Designing a minibinder against 5-formyltetrahydrofolate cyclo-ligase

The target is 5-formyltetrahydrofolate cyclo-ligase from Lachnospiraceae: METKQQIRKRRLICREEMDETAVRQISAQIGNRLWEYFDRGRTVRKVGVYGYYPHRKEVDLTILYQNLLQANVPLAFPRVSGETMEFFRVRSMEEDFEEGAFHIMEPRRSCSRADFYDAVCLIPGSVFDRKGNRYGYGRGYYDRYLSLHPKLYRMGIAYEEQTEDEILPERCDVSMHALATEKGILFFGT

The starting binder is: MFFFEILEAVASRAARQFRERFPDDADTELLVYDIDFEDDGSFILRISTRDGKRRAEVRVTLE

Computed backbone of the complex, before any changes:
């Protein structure tokens, strides 16, 4: 049986090997589907979004983010400081980000900290399974943040190639409520 | 009720109805590939089995 580290490495290698055109096409497919749900759903209930800036061929939701901003949906992105992660509200994908360590884009220091009451967190990772489990990248930032914010709706975002039938969660790993891939949304409470 | 809690409840009810309608697929993983929000407050979910061999629309009202 593969270890957590072996599965994570294998799936990250698979993602890095994906063709750039496929990454863009699949990312647009996922983002447009999510936008349709947000666009239609905001007539029912207003909701905020905690996004992630795509890094190293993560699903690129930039089209979704642009649509959310144009619709005045509250949108925030994470910034890491030491052992902690906090979210900061952005109003422009072009002007409200700056490059941090390892070419990771972060909200500028001028952005206000976000604390949205009703929000979905769009969560990247290395591996997801079909039972709601997630492996991150090894630093635990999302797991720690989400454990402190249990009311956030936790939506994993991945390519189908990043899925396993089942992985073994560790005690500190936080599970997802749903997983969105190019094939659709898998709701884990169903 | 928060918006995504509504979607989760809708999906759970839709999955139950799908499995009742198609008992041979009761243990099959289900994917929601489309959701329509109706003007009367109901939802139409388009659901597929994992292998894609069964697809159906399910109407859900939370009341």
């Amino acid at each position: 049986m593969e270890t957590k580290q072996q599965i994570r490495k294998r799936r990250l290698i698979c993602r890095e090997e994906m063709d750039e055109t496929a990454v863009r096409q699949i990312s647009a497919q996922i983002g447009n589907r999510l936008w349709e749900y947000f666009d239609r759903g905001r007539t029912v209930r207003k909701v905020g979004v905690y996004g992630y800036y795509p890094h190293r061929k993560e699903v690129d939701l930039t089209i979704l983010y642009q649509n959310l901003l144009q619709a005045n949906v509250p949108l925030a992105f994470p910034r890491v400081s030491g052992e902690t992660m906090e979210f900061f509200r952005v109003r422009s994908m072009e002007e409200d980000f700056e490059e941090g360590a390892f070419h990771i884009m972060e909200p500028r220091r001028s952005c206000s900290r976000a604390d949205f009451y009703d929000a979905v967190c769009l969560i990247p990772g290395s591996v997801f399974d079909r039972k709601g489990n997630r492996y991150g990248y090894g630093r635990g930032y999302y797991d720690r943040y989400l454990s402190l914010h249990p009311k956030l709706y936790r939506m994993g975002i991945a390519y189908e190639e990043q899925t396993e039938d089942e992985i073994l969660p560790e005690r500190c790993d936080v599970s997802m409520h749903a997983l969105a891939t190019e094939k659709g949304i898998l709701f884990f409470g169903t | 009720m928060f918006f995504f809690e509504i979607l989760e409840a809708v999906a759970s009810r839709a999955a139950r109805q799908f499995r009742e309608r198609f008992p041979d697929d009761a243990d099959t993983e289900l994917l929601v590939y489309d959701i329509d929000f109706e003007d009367d407050g109901s939802f139409i979910l388009r659901i597929s089995t994992r292998d894609g061999k069964r697809r159906a629309e399910v109407r859900v009202t939370l009341e």

Every structure and every change in binding described here is a computed prediction, unconfirmed by measurement.

What happens if we mutate the binder's aspartate 34 to threonine? This strand residue sits near the target's Glu36, a like charge. The mutant ranks about level with the start, which remains the running best. Threonine only grazes the target's Tyr37, and the repulsion it removes seems to cost little.

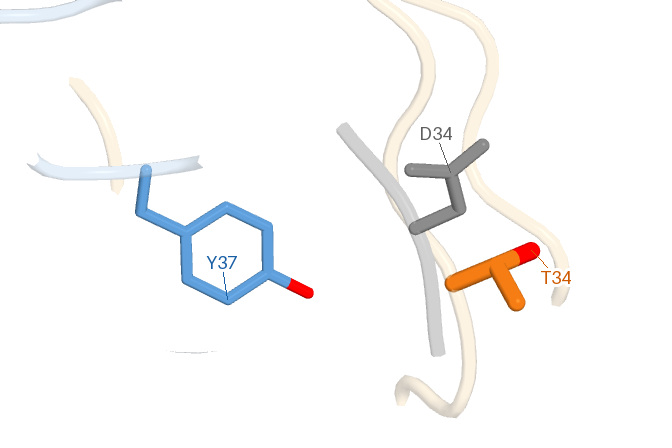
Aspartate 34 to threonine beside the target's Tyr37, with the old side chain gray, the new one orange and target residues blue. These views use one predicted model apiece and draw its polar contacts as dashes; the description keeps to bonds found in a majority of the models.

What about serine 12 to alanine, alanine 15 to glycine and tyrosine 33 to phenylalanine together? The first two, in the binder's helix, brush the target's Thr190, while the strand tyrosine skims its Arg33, Tyr37, Lys183 and Gly184. Predicted binding is essentially unchanged, and the mutations are dropped. Glycine loses its faint contact and the others stay marginal, so little was probably at stake.

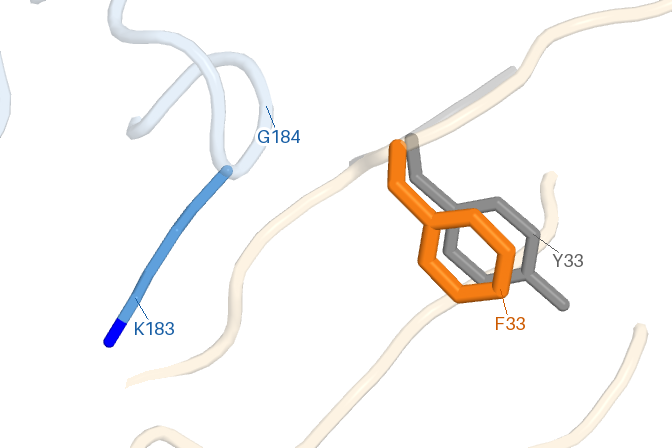
Tyrosine 33 to phenylalanine, with the target's Lys183 and Gly184.

How does arginine 50 to glutamine fare? This loop arginine forms a salt bridge with the target's Asp165 but lies against its positive Arg130. The score hardly moves, so arginine stays. Glutamine still rests on Arg130, and losing an attraction and a repulsion together may roughly cancel.

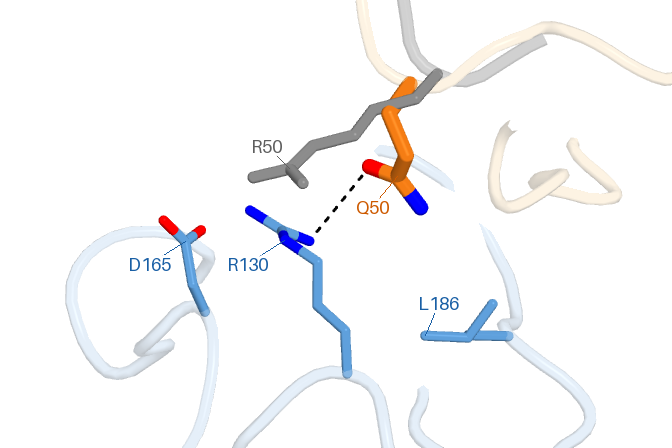
Arginine 50 to glutamine, with the target's Arg130, Asp165 and Leu186.

Suppose we change isoleucine 35 to lysine? From the binder's strand, isoleucine leans on the target's Tyr37, and its backbone hydrogen-bonds to the target's Arg40. The mutant is far less likely to bind, by the model, and is discarded. It cannot be placed reliably on the target. A positive charge plausibly suits neither this hydrophobic contact nor the nearby arginine.

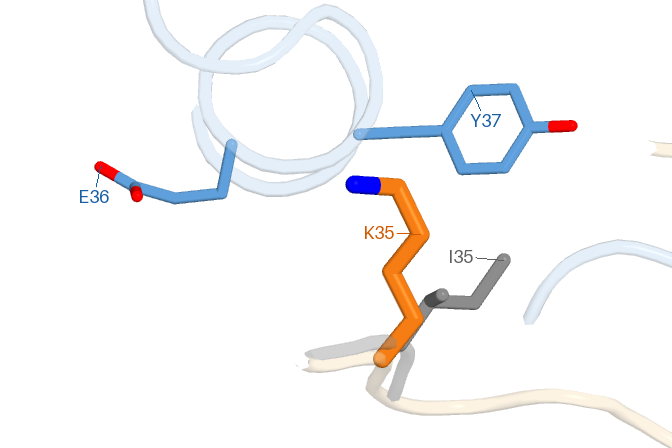
Isoleucine 35 to lysine, with the target's Glu36 and Tyr37.

What does phenylalanine 37 to proline do? Farther along the strand, this ring lies against the target's Arg40 and Gly41. The mutation is predicted to impair binding and is not kept. No trustworthy bound arrangement emerges. Proline removes the broad ring and lacks a backbone NH, so it may disturb both the contact and the strand.

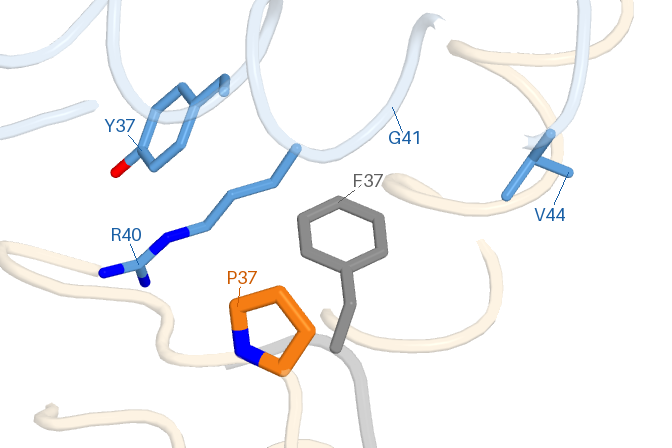
Phenylalanine 37 to proline, with the target's Tyr37, Arg40, Gly41 and Val44.

And phenylalanine 2 to alanine? Here the ring, in the binder's opening loop, rests against the target's Tyr117 and Asp118. The mutant is superior by the score and becomes the running best. Alanine makes only glancing contact with the target's Arg45 and Asp118. The contacts do not explain the gain, though a bulky ring may sit awkwardly among these charged residues.

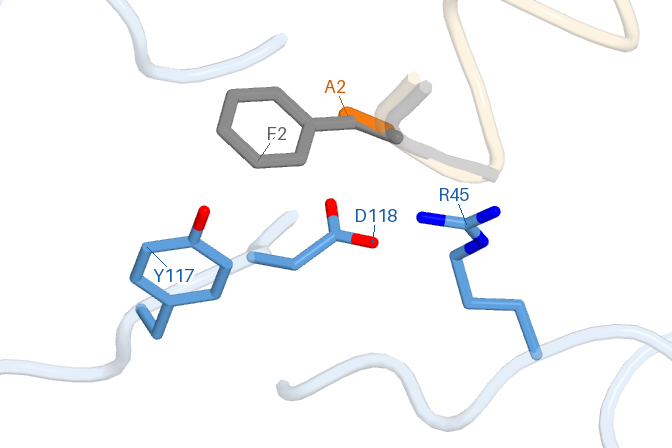
Phenylalanine 2 to alanine, with the target's Arg45, Tyr117 and Asp118.

Now what of leucine 31 to tyrosine? This strand leucine touches the target's Leu186. The mutant ranks far higher and takes over as the running best. Tyrosine keeps that contact, extends across the target's Glu160, Lys183 and Gly184, and hydrogen-bonds to Glu160. A ring with a polar tip probably suits a patch that is partly hydrophobic and partly charged.

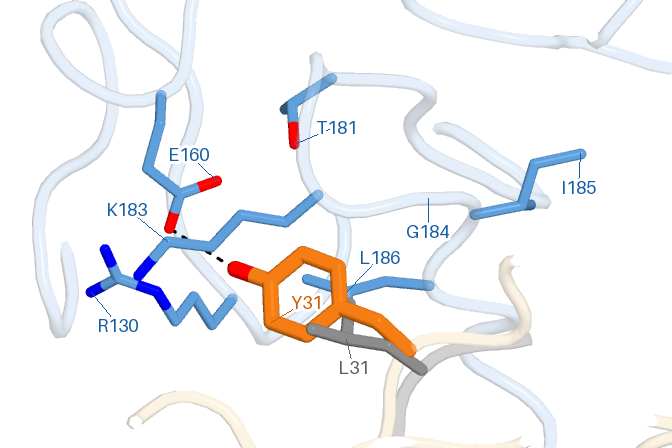
Leucine 31 to tyrosine, with the target's Glu160, Lys183, Gly184 and Leu186 among the residues drawn.

What if we combine alanine 2 to asparagine, phenylalanine 3 to isoleucine and glutamate 5 to glutamine? Alanine brushes the target's Asp118. In the helix, phenylalanine covers the target's Tyr37, Gly41, Arg45 and Val47, and glutamate just reaches its Tyr153. The trio is predicted to improve binding, and all are carried into the running best.

Asparagine hydrogen-bonds to Asp118 through side chain and backbone and touches Val47. Isoleucine retains only Gly41, while glutamine settles against Tyr153. The binder's Phe4 also gains the target's Leu34 and Tyr37, although its strand loses bonds to the target's Arg40. The helix may be seated better, but no single mutation can take the credit.

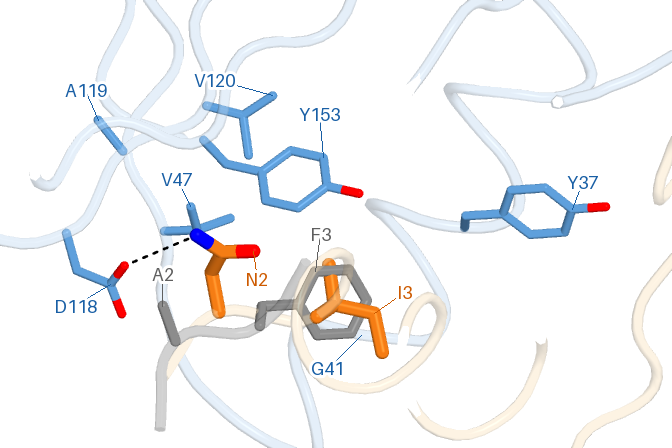
Phenylalanine 3 to isoleucine and alanine 2 to asparagine, with target residues including Gly41, Val47 and Asp118.

What comes of isoleucine 35 to valine? Isoleucine now meets the target's Tyr37 through both side-chain contact and a backbone hydrogen bond. The two designs rank about equally, and isoleucine is retained. Valine loses the bond but still lies against Tyr37, suggesting that a shorter branched hydrophobic residue is enough.

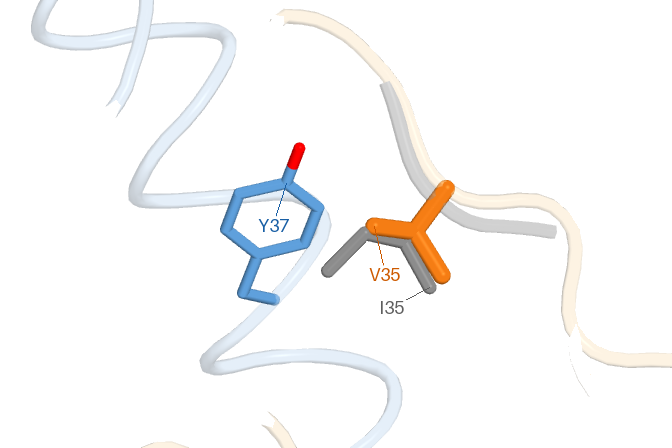
Isoleucine 35 to valine, with the target's Tyr37.

How about phenylalanine 4 to methionine? This helix residue nestles among the target's Leu34, Tyr37, Phe38, Val120, Tyr153 and Met155. By the model, the mutant is about as likely to bind, so the running best stands. Methionine holds Val120, Tyr153 and Met155, while the binder's Ile3 picks up Phe38. The pocket apparently accepts a flexible hydrophobic chain as well as a ring.

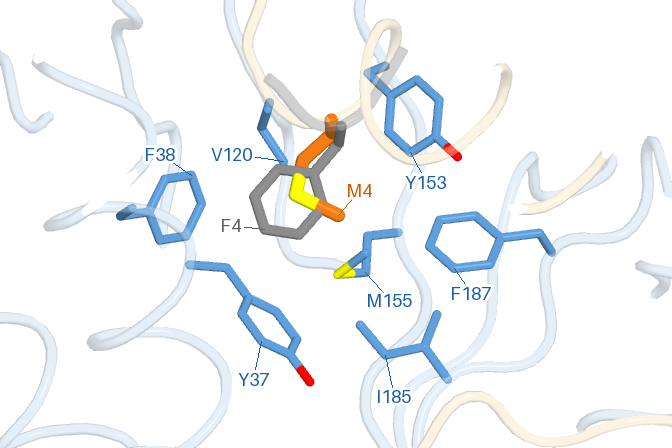
Phenylalanine 4 to methionine, with target residues including Phe38, Val120, Tyr153 and Met155.

Where do alanine 11 to asparagine, aspartate 34 to alanine and arginine 50 to glutamate take us? The helix alanine touches the target's Phe187, and aspartate is near its Glu36. Arginine, still beside the target's Arg130, now forms a salt bridge with its Glu160 and a backbone hydrogen bond with its Lys183. The mutant is far inferior by the score and is set aside.

Asparagine stays against Phe187, alanine 34 grazes the target's Tyr37, and glutamate trades the Glu160 bridge for one with Arg130. The binder's Glu29 loses its own bridge to Arg130, and its Glu8 leaves the target's Tyr153. Since positions 34 and 50 tolerated other changes, a polar amide against Phe187 is a reasonable suspect, but the causes cannot be separated.

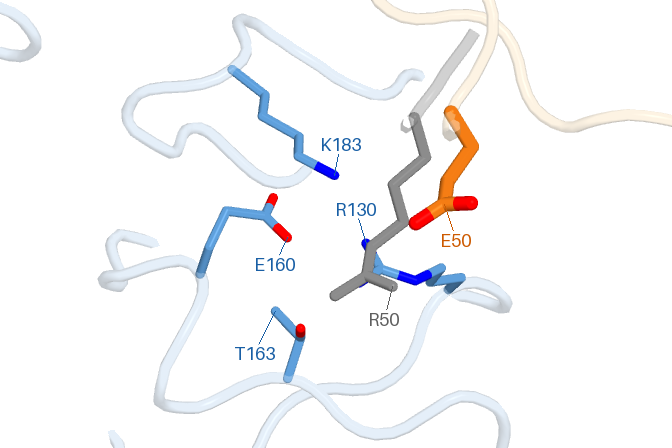
Arginine 50 to glutamate, with the target's Arg130, Glu160, Thr163 and Lys183.

What would isoleucine 35 to methionine do to the contact and backbone bond with the target's Tyr37? This mutant ranks lower, and isoleucine stays. Methionine touches Tyr37 and the target's Arg40, shifting its backbone bond to the latter, while the binder's Glu8 loses its hydrogen bond to the target's Tyr153. With valine tolerated and lysine and methionine disfavored, this position seems to prefer compact, beta-branched side chains, which also suit strands.

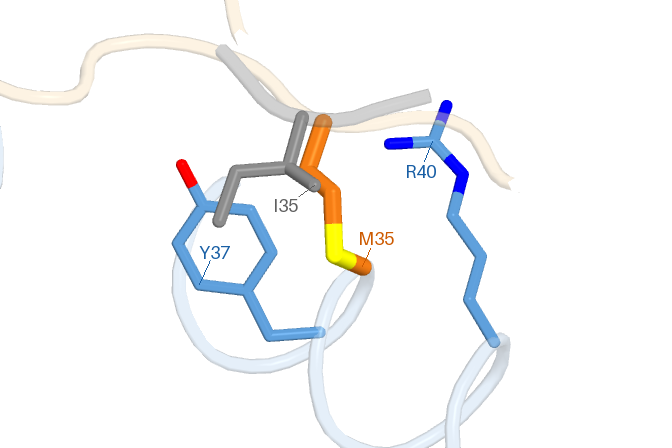
Isoleucine 35 to methionine, with the target's Tyr37 and Arg40.

What happens with asparagine 2 to phenylalanine, leucine 30 to phenylalanine and tyrosine 33 to aspartate? Asparagine hydrogen-bonds to the target's Asp118, the strand leucine skims its Ile185 and Leu186, and tyrosine makes a backbone bond to its Arg33. The combination is predicted to impair binding greatly and is not adopted.

Phenylalanine 2 touches the target's Arg45, Val47, Val120 and Tyr153, but the Asp118 bonds from binder positions 1 and 2 vanish. Phenylalanine 30 stays peripheral, and aspartate loses the Arg33 bond. This fits the earlier benefit of removing phenylalanine 2, although the other mutations may contribute.

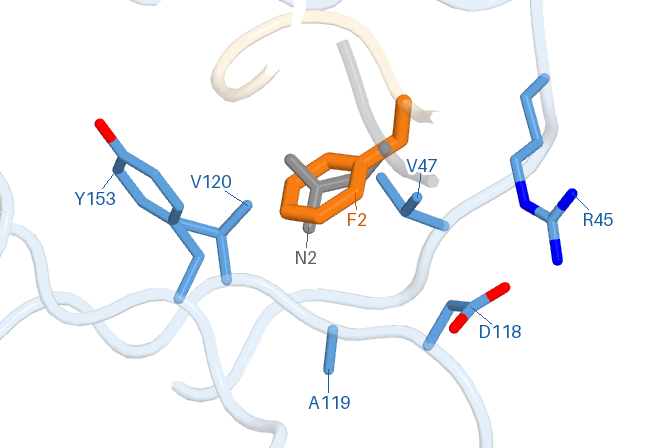
Asparagine 2 to phenylalanine, with target residues including Arg45, Val47, Asp118 and Tyr153.

What about arginine 13 to lysine, at a helix position with no lasting target contact? The ranking is much the same, and arginine remains. Lysine keeps the charge and also stays clear of the target, which likely explains the indifference.

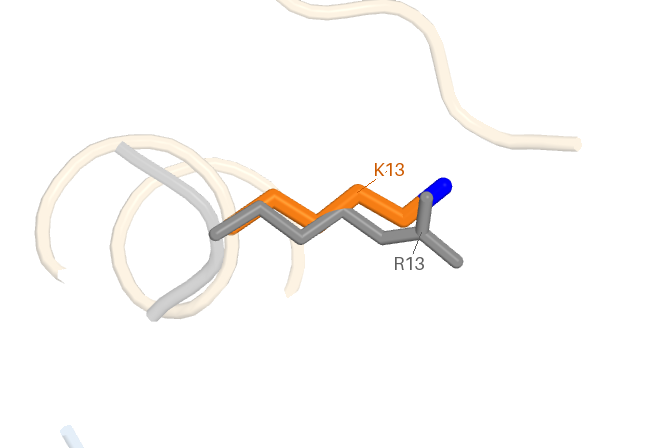
Arginine 13 to lysine, with no target residue near enough to draw.

And glutamate 29 to proline? This loop glutamate lies against the target's Arg130 and forms a salt bridge with it. The mutant is neither superior nor inferior by the score, so the running best holds. Proline keeps the contact without the bridge, suggesting that this charge pair adds little.

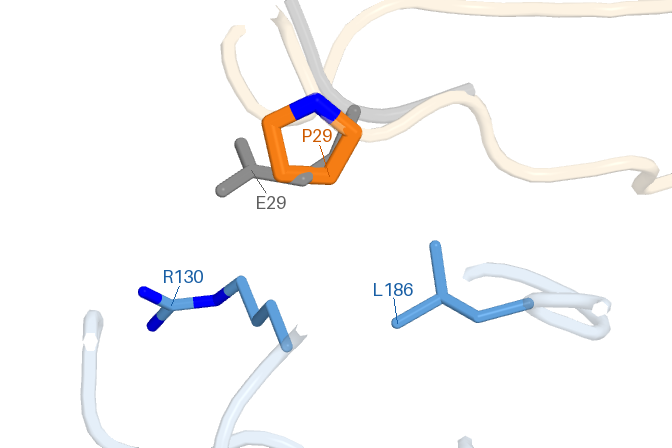
Glutamate 29 to proline, with the target's Arg130 and Leu186.

The best design overall carries phenylalanine 2 to asparagine, phenylalanine 3 to isoleucine, glutamate 5 to glutamine and leucine 31 to tyrosine. It ranks far higher than the start, with a confidently modelled interface. Its sequence is: MNIFQILEAVASRAARQFRERFPDDADTELYVYDIDFEDDGSFILRISTRDGKRRAEVRVTLE

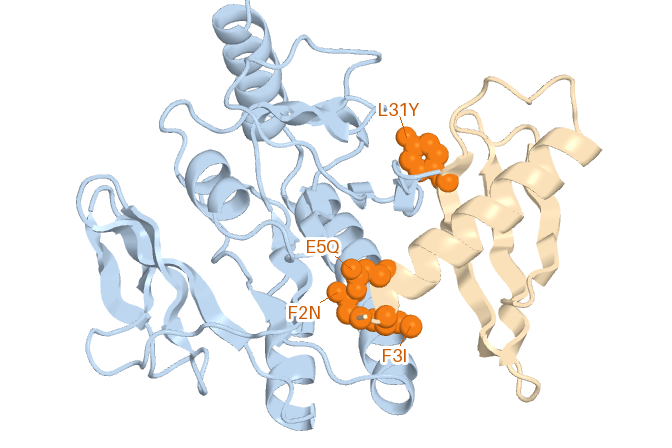
The final complex, with the target pale blue, the binder pale orange and side chains that differ from the start as orange spheres.

So what does this target want from a binder? The predictions favor tyrosine at binder position 31, spanning the target's Leu186 and Glu160, which is the clearest single gain. They favor a small or polar residue at position 2, near the target's Asp118, with asparagine doing well alongside Ile3 and Gln5. Position 4 takes phenylalanine or methionine in the pocket around the target's Val120, Tyr153 and Met155. On the strand, position 35 prefers isoleucine or valine against the target's Tyr37, and the binder's Phe37 is worth keeping beside the target's Arg40. The binder's Val32 pairs its backbone with the target's Ile185, though it was never varied.

The predictions argue against lysine or methionine at binder position 35, proline at 37, phenylalanine at 2 and, less certainly, asparagine at 11. The single changes tried at positions 13, 29, 34 and 50 make little difference, so well-fitted side chains appear to matter more here than peripheral charges.